The target is the sulfur relay protein TusB/DsrH from Acinetobacter.

Target sequence: MSNSTLYMIQASYAATAQVLEQLSQLYSENDQVILMGDAILAIEHPFLKQLKEIYILENEAQLLPQPDIANLKIINYAEFAELCLGFNRCISLK

Starting nanobody, numbered sequentially along the chain: QVQLVESGGGLVQPGGSLRLSCAASGFTFSEFLMTWVRQAPGKGPEWIADISKSGSTERDDSTKGRFTISRDNAKNTLYLQMTSLKPEDTALYYCLAFEEDDDTGIVGGVYRGPGTQVTVSS

Predicted complex (target, then binder):
């Protein structure tokens, strides 16, 4: 059973770049990222663009700075709950 | 310290009933959206139902009304009433808690318990 982490990026818009720098040092190939709240505004950050996929909740999709983001998956609450169970741990980065 | 502890699982015959409980502590239970998710051996996680802090519920159509989610905020407890159980309901059942804001919806705060086993067998 491999170790895997779901990172929940919950930082303010102003703090998000620093949080993503921290994440770049923690992140491994089995990990996944969900952006929440104002962190969604940073979706074009270079670190995020290189990931295979990133998640946001559908009720926050209006925060997207542009409509077509290639590696983005928009999920509902049911899918989020299923996603969370699939990881060894879920960590909030604020 | 946050804690979620599921209970009420066990061995039951097809057609039987069980009531699962999830006891919560260490957070303001009434401010969280609560969720049941199950996982059978060799299968991926399967969402069953959730209940918002306002009491609004959603549930998976595949259970066809056999499962009912409820909460008792005075007791910090989430429930899942299961009826007409079938062998395919055999799984480890988990409760999860998500922090919920009135205006935004889920905003973070993911907690989960260790699960309770339900086995439906003749």

All structures and binding effects described here come from computation, not from measurement.

## Design 1: position 100

Per the model, swapping E to I at position 100 in the binder's CDR3 loop probably enhances recognition of the target. The glutamate has no stable partner, whereas isoleucine lies against target Y77, whose ring plausibly prefers a nonpolar neighbor. The loop also trades backbone hydrogen bonds to target N59 and Y77 for others to Q10 and K94. The swap is kept.

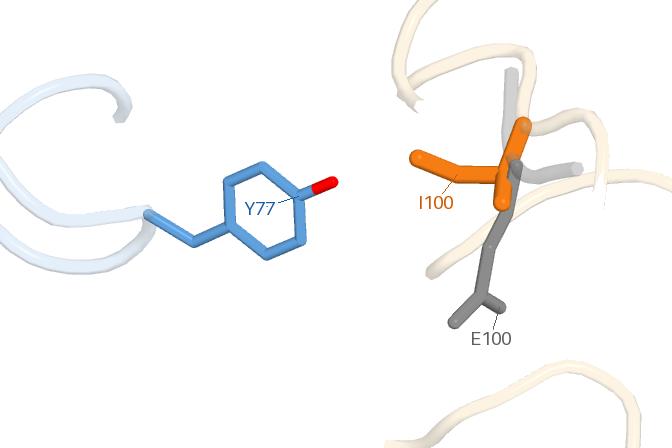
E to I at position 100 beside target Y77, with the old side chain gray, the new one orange and target residues blue. Each close-up shows one of several predicted models, with close polar atoms joined by dashes; the description keeps to bonds found in a majority of the models.

## Design 2: position 109

Introduced into this binder, G to D at position 109 in CDR3 is predicted to be neutral for binding. Glycine makes no lasting contact, and aspartate only grazes target K94. Other contacts are both gained and lost, perhaps cancelling out. Glycine stays.

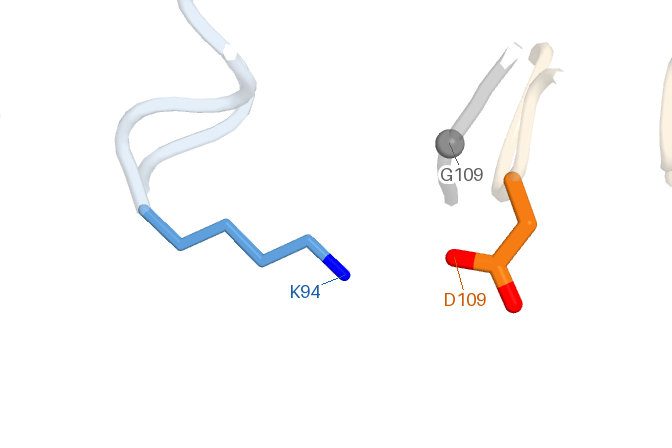
G to D at position 109, with target K94.

## Design 3: position 110

If V to Y at position 110 is introduced, binding is expected to weaken greatly. This CDR3 valine nestles against target M8, F80 and C84. Tyrosine reaches target C90 and hydrogen-bonds to the C84 backbone, but gives up M8 and F80, suggesting that this hydrophobic patch suits a compact side chain. Valine is retained.

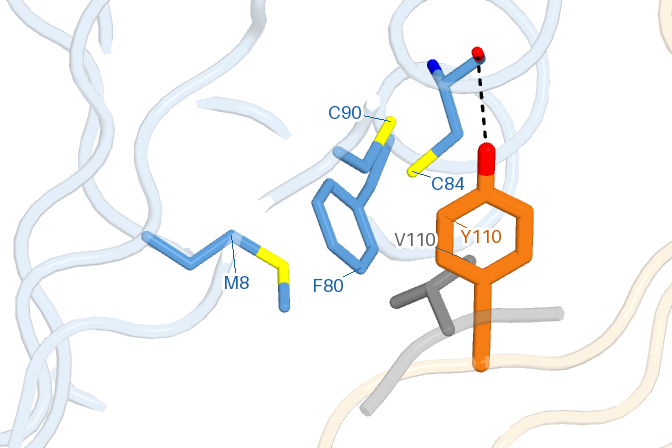
V to Y at position 110, with target M8, F80, C84 and C90.

## Design 4: position 106

For I to G at position 106 in CDR3, we'd expect stronger binding than for the best design so far. Isoleucine contacts target M36, L57, Y77 and F80, while glycine merely brushes L57, E60 and Y77. Its neighbors gain, however: binder G105 forms a backbone hydrogen bond to target Y77, and binder V107 forms one to target Q10 and meets M36. Glycine may give the loop room to settle. It is carried forward with I100.

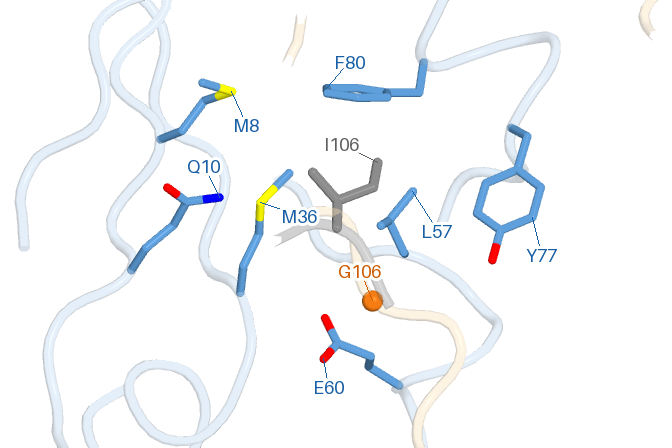
I to G at position 106, with target residues including M36, L57, Y77 and F80.

## Design 5: position 57

Per the model, T to I at position 57 probably leaves recognition intact. Neither side chain at this CDR2 position engages the target consistently, so the added hydrophobic surface apparently has nothing to cover. The swap is not kept.

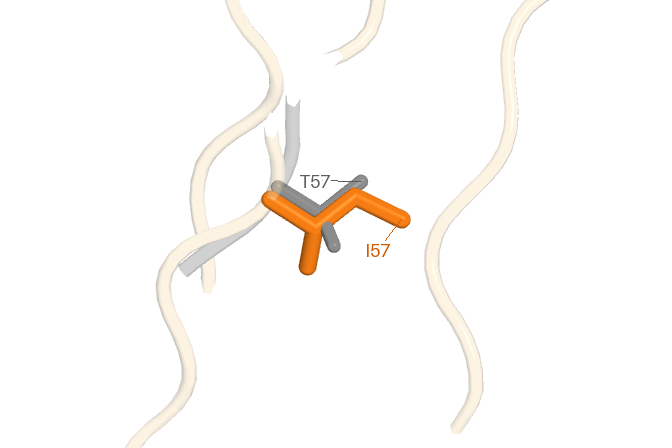
T to I at position 57, with no target residue near enough to draw.

## Design 6: position 96

Swapping L to K at position 96 is a major predicted setback for binding. Leucine, at the base of CDR3, rests on target A81 in a helix. The lysine variant cannot be placed reliably on the target, so its contacts are unknown, though burying a charge against a nonpolar surface is a likely cost. Leucine stays.

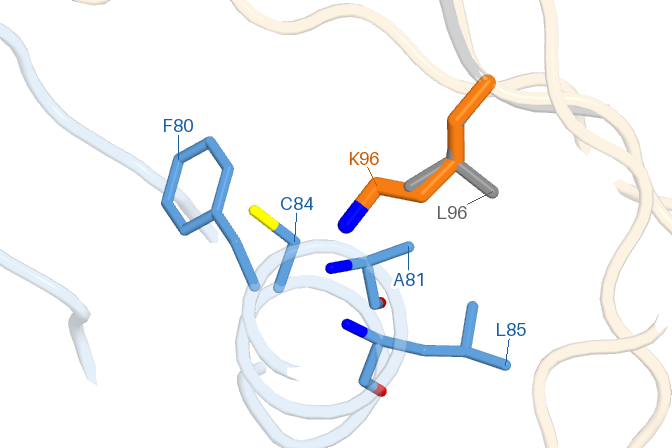
L to K at position 96, laid onto the earlier design's pose, with target F80, A81, C84 and L85.

## Design 7: position 106

If G to M at position 106 is introduced, modelled binding weakens. Where glycine hardly meets the target, methionine presses against its Q10, M36 and G37. More contact need not mean a better fit: a side chain here may restrict the loop's shape. Glycine remains.

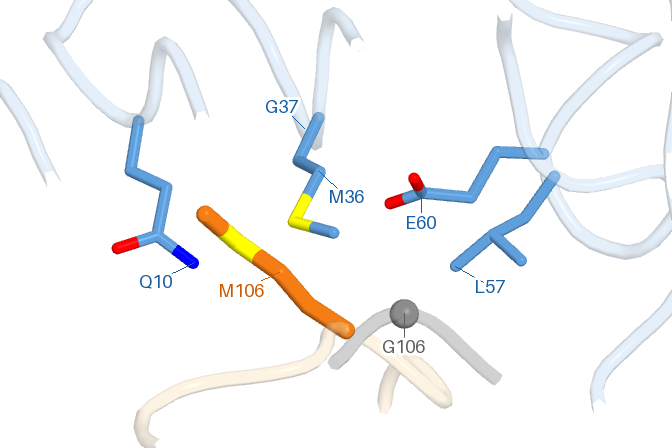
G to M at position 106, with target Q10, M36, G37, L57 and E60.

## Design 8: position 105

With G to S at position 105 in CDR3, we'd expect much weaker binding than for the best design so far. Serine keeps the backbone hydrogen bond to target Y77 and adds both a backbone bond and packing with target N59. These contacts don't explain the drop; possibly the loop needs backbone angles that glycine adopts more easily. The swap is dropped.

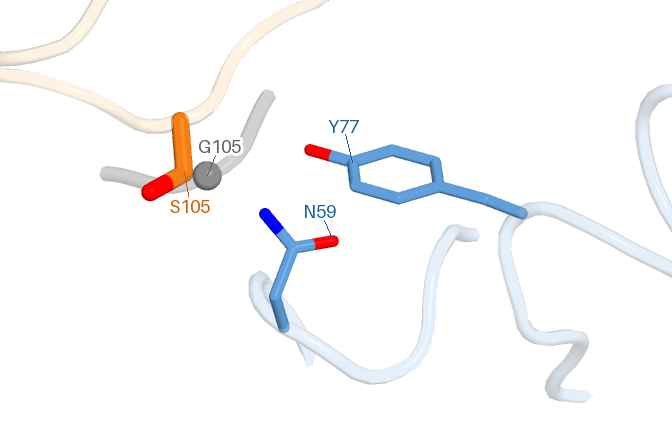
G to S at position 105, with target N59 and Y77.

## Design 9: position 106

The model suggests that G to L at position 106 severely impairs recognition. Like glycine, leucine only skims the target, here at M36, G37 and E60. Meanwhile, binder L33, V107 and G108 lose contacts with target Y77, L57 and Q10, respectively. Isoleucine, methionine and leucine all trail glycine, which suggests that bulk here hinders the loop's fit. G106 stays.

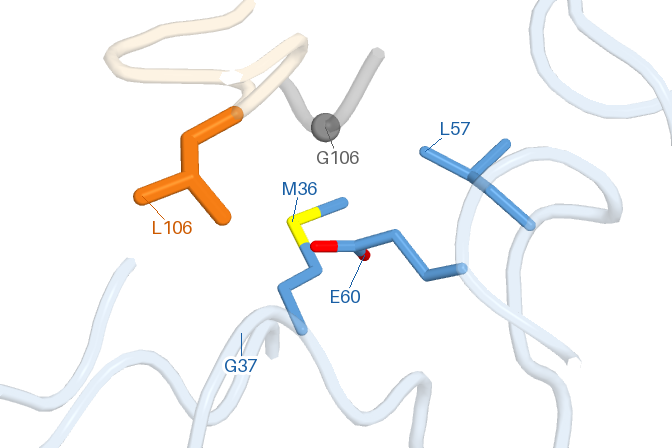
G to L at position 106, with target M36, G37, L57 and E60.

## Design 10: position 107

Introduced into CDR3, V to D at position 107 is a large setback for predicted binding. Valine sits among target M36, L57, Y77 and F80, with its backbone hydrogen-bonded to target Q10. The aspartate variant yields no trustworthy structure of the complex. Presumably this hydrophobic cluster cannot repay a carboxylate for shedding its water. Valine is kept.

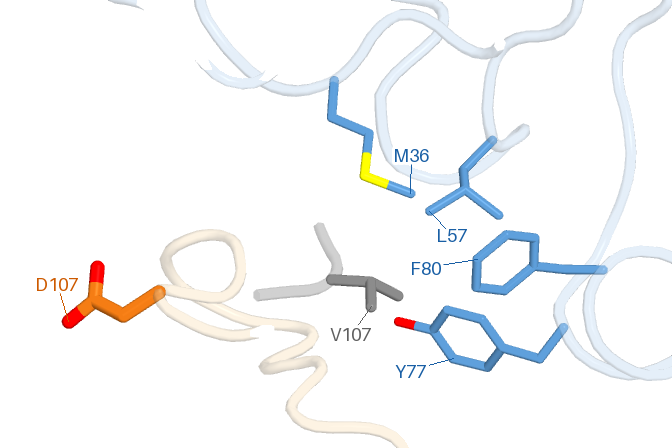
V to D at position 107, laid onto the earlier design's pose, with target M36, L57, Y77 and F80.

## Design 11: position 98

If F to M at position 98 is introduced into CDR3, binding is expected to stay about the same. Both side chains lie against target F80 and A81, so nonpolar reach seems to matter more than an aromatic ring. The best design so far keeps phenylalanine.

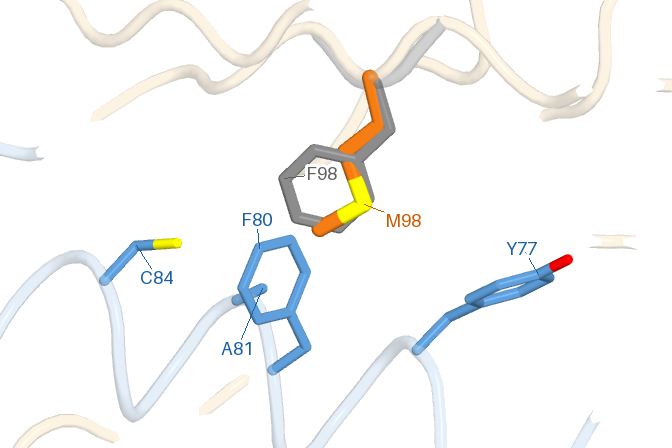
F to M at position 98, with target Y77, F80, A81 and C84.

## Design 12: position 35

For T to E at position 35 in CDR1, we'd expect weaker binding than for the best design so far. Threonine lightly touches target A81, and the longer glutamate leans fully against it. That probably puts a charge beside a methyl group that cannot stabilize it. Threonine remains.

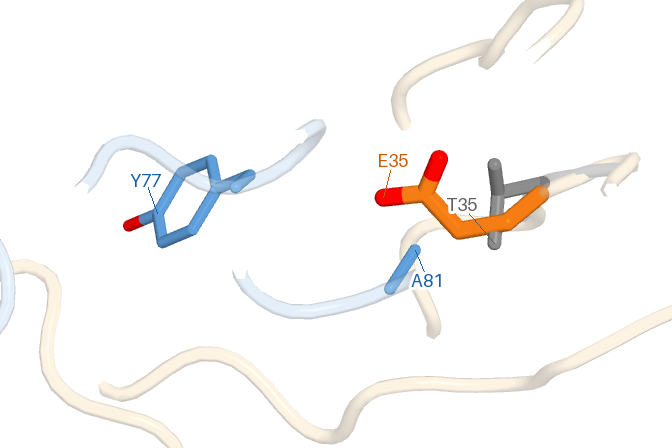
T to E at position 35, with target Y77 and A81.

## Design 13: position 98

Per the model, F to V at position 98 probably impairs recognition sharply. Phenylalanine covers target F80 and A81, whereas valine scarcely reaches F80. Since methionine is tolerated, valine's likely shortcoming is its short, branched shape. The swap is set aside.

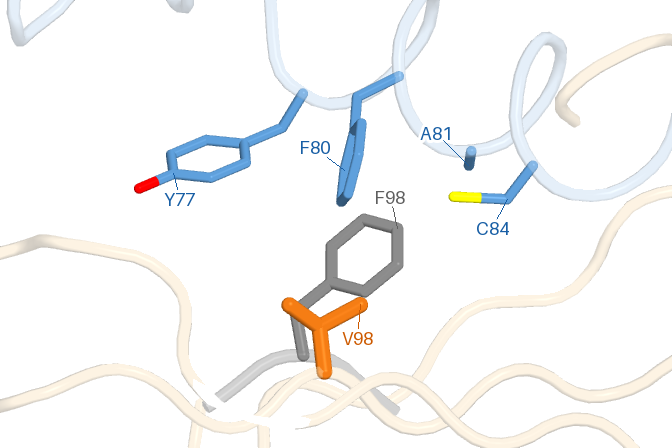
F to V at position 98, with target Y77, F80, A81 and C84.

## Design 14: position 98

In this binder, F to Y at position 98 is a predicted setback for binding. Tyrosine preserves the contacts with target F80 and A81, adds Y77, and hydrogen-bonds to the backbone of Y77 and A81. Those bonds may not offset the cost of burying a hydroxyl where nonpolar phenylalanine and methionine both fit. F98 stays.

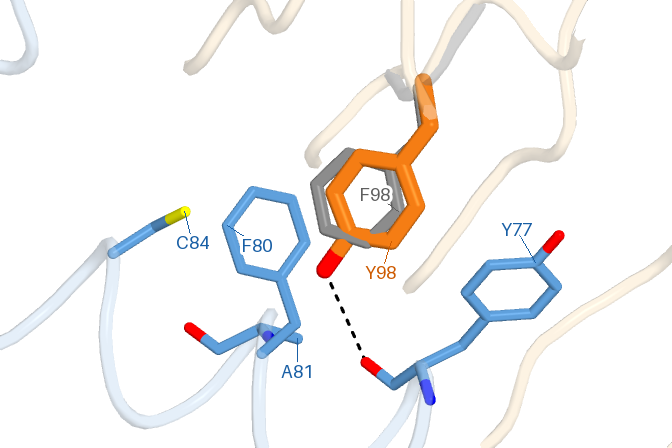
F to Y at position 98, with target Y77, F80, A81 and C84.

## Design 15: position 104

If T to R at position 104 is introduced into CDR3, computed binding hardly changes. Threonine just brushes target N59 and E60, while arginine forms a salt bridge with target D38 and rests on L63. Desolvating the charges and ordering a long side chain may consume the gain. Threonine is retained.

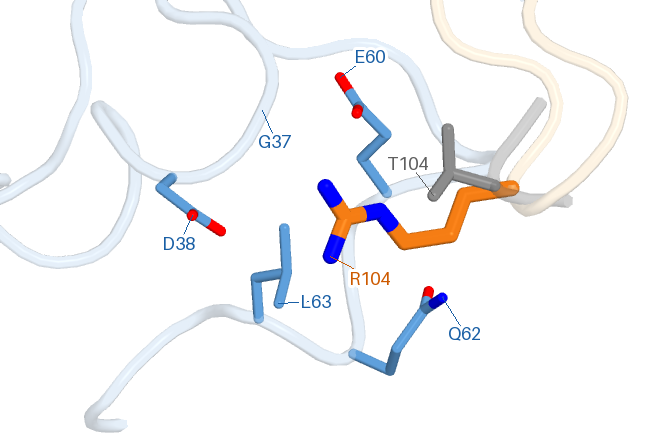
T to R at position 104, with target residues including D38, E60 and L63.

## Design 16: position 109

For G to D at position 109, we'd now expect stronger binding than for the best design so far. Glycine has no steady partner, and aspartate again only grazes target K94. Charge attraction may help, but so faint a contact doesn't explain the gain. The same swap is neutral in design 2, which differs only in having I106, so its value appears to depend on the surrounding loop. The swap is kept.

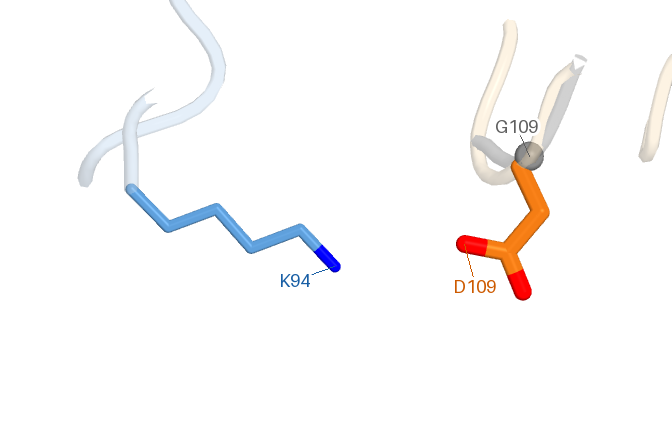
G to D at position 109, with target K94.

## What the target wants

Design 16 is the best overall, with predicted binding far better than the starting nanobody's. It combines E to I at position 100, I to G at position 106 and G to D at position 109.

Final sequence: QVQLVESGGGLVQPGGSLRLSCAASGFTFSEFLMTWVRQAPGKGPEWIADISKSGSTERDDSTKGRFTISRDNAKNTLYLQMTSLKPEDTALYYCLAFEIDDDTGGVGDVYRGPGTQVTVSS

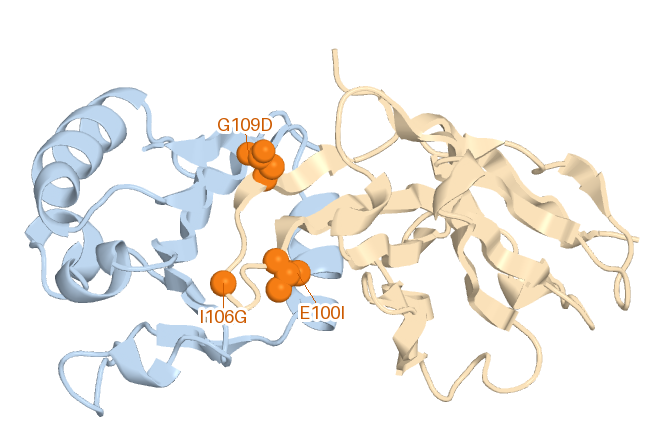
The whole final complex, with the target pale blue, the binder pale orange and side chains that differ from the start as orange spheres.

The predictions favor a binder that covers the target's helical face from Y77 to L85 with largely nonpolar side chains. Binder L33 and framework residues V37, P45, W47 and Y94 supply much of that cover, while binder R112 hydrogen-bonds to the backbone of target C84, F87 and N88. These positions are not varied, so their roles rest on the modelled structure alone.

In the binder's CDR3, the predictions favor hydrophobic residues sized to their sites: leucine at 96, phenylalanine or methionine at 98, isoleucine at 100, and valine at 107 and 110. They prefer glycine at 105 and 106, probably to help the loop backbone fit against target Y77 and Q10, and aspartate at 109 once G106 is present. Binder positions 57 and 104 are indifferent to the swaps tried.

The swaps to avoid put charge at binder positions 35, 96 or 107, a short or hydroxyl-bearing side chain at 98, or extra bulk at 105, 106 or 110. Against this target, nonpolar fit and a suitable loop shape appear to count for more than an added hydrogen bond or salt bridge.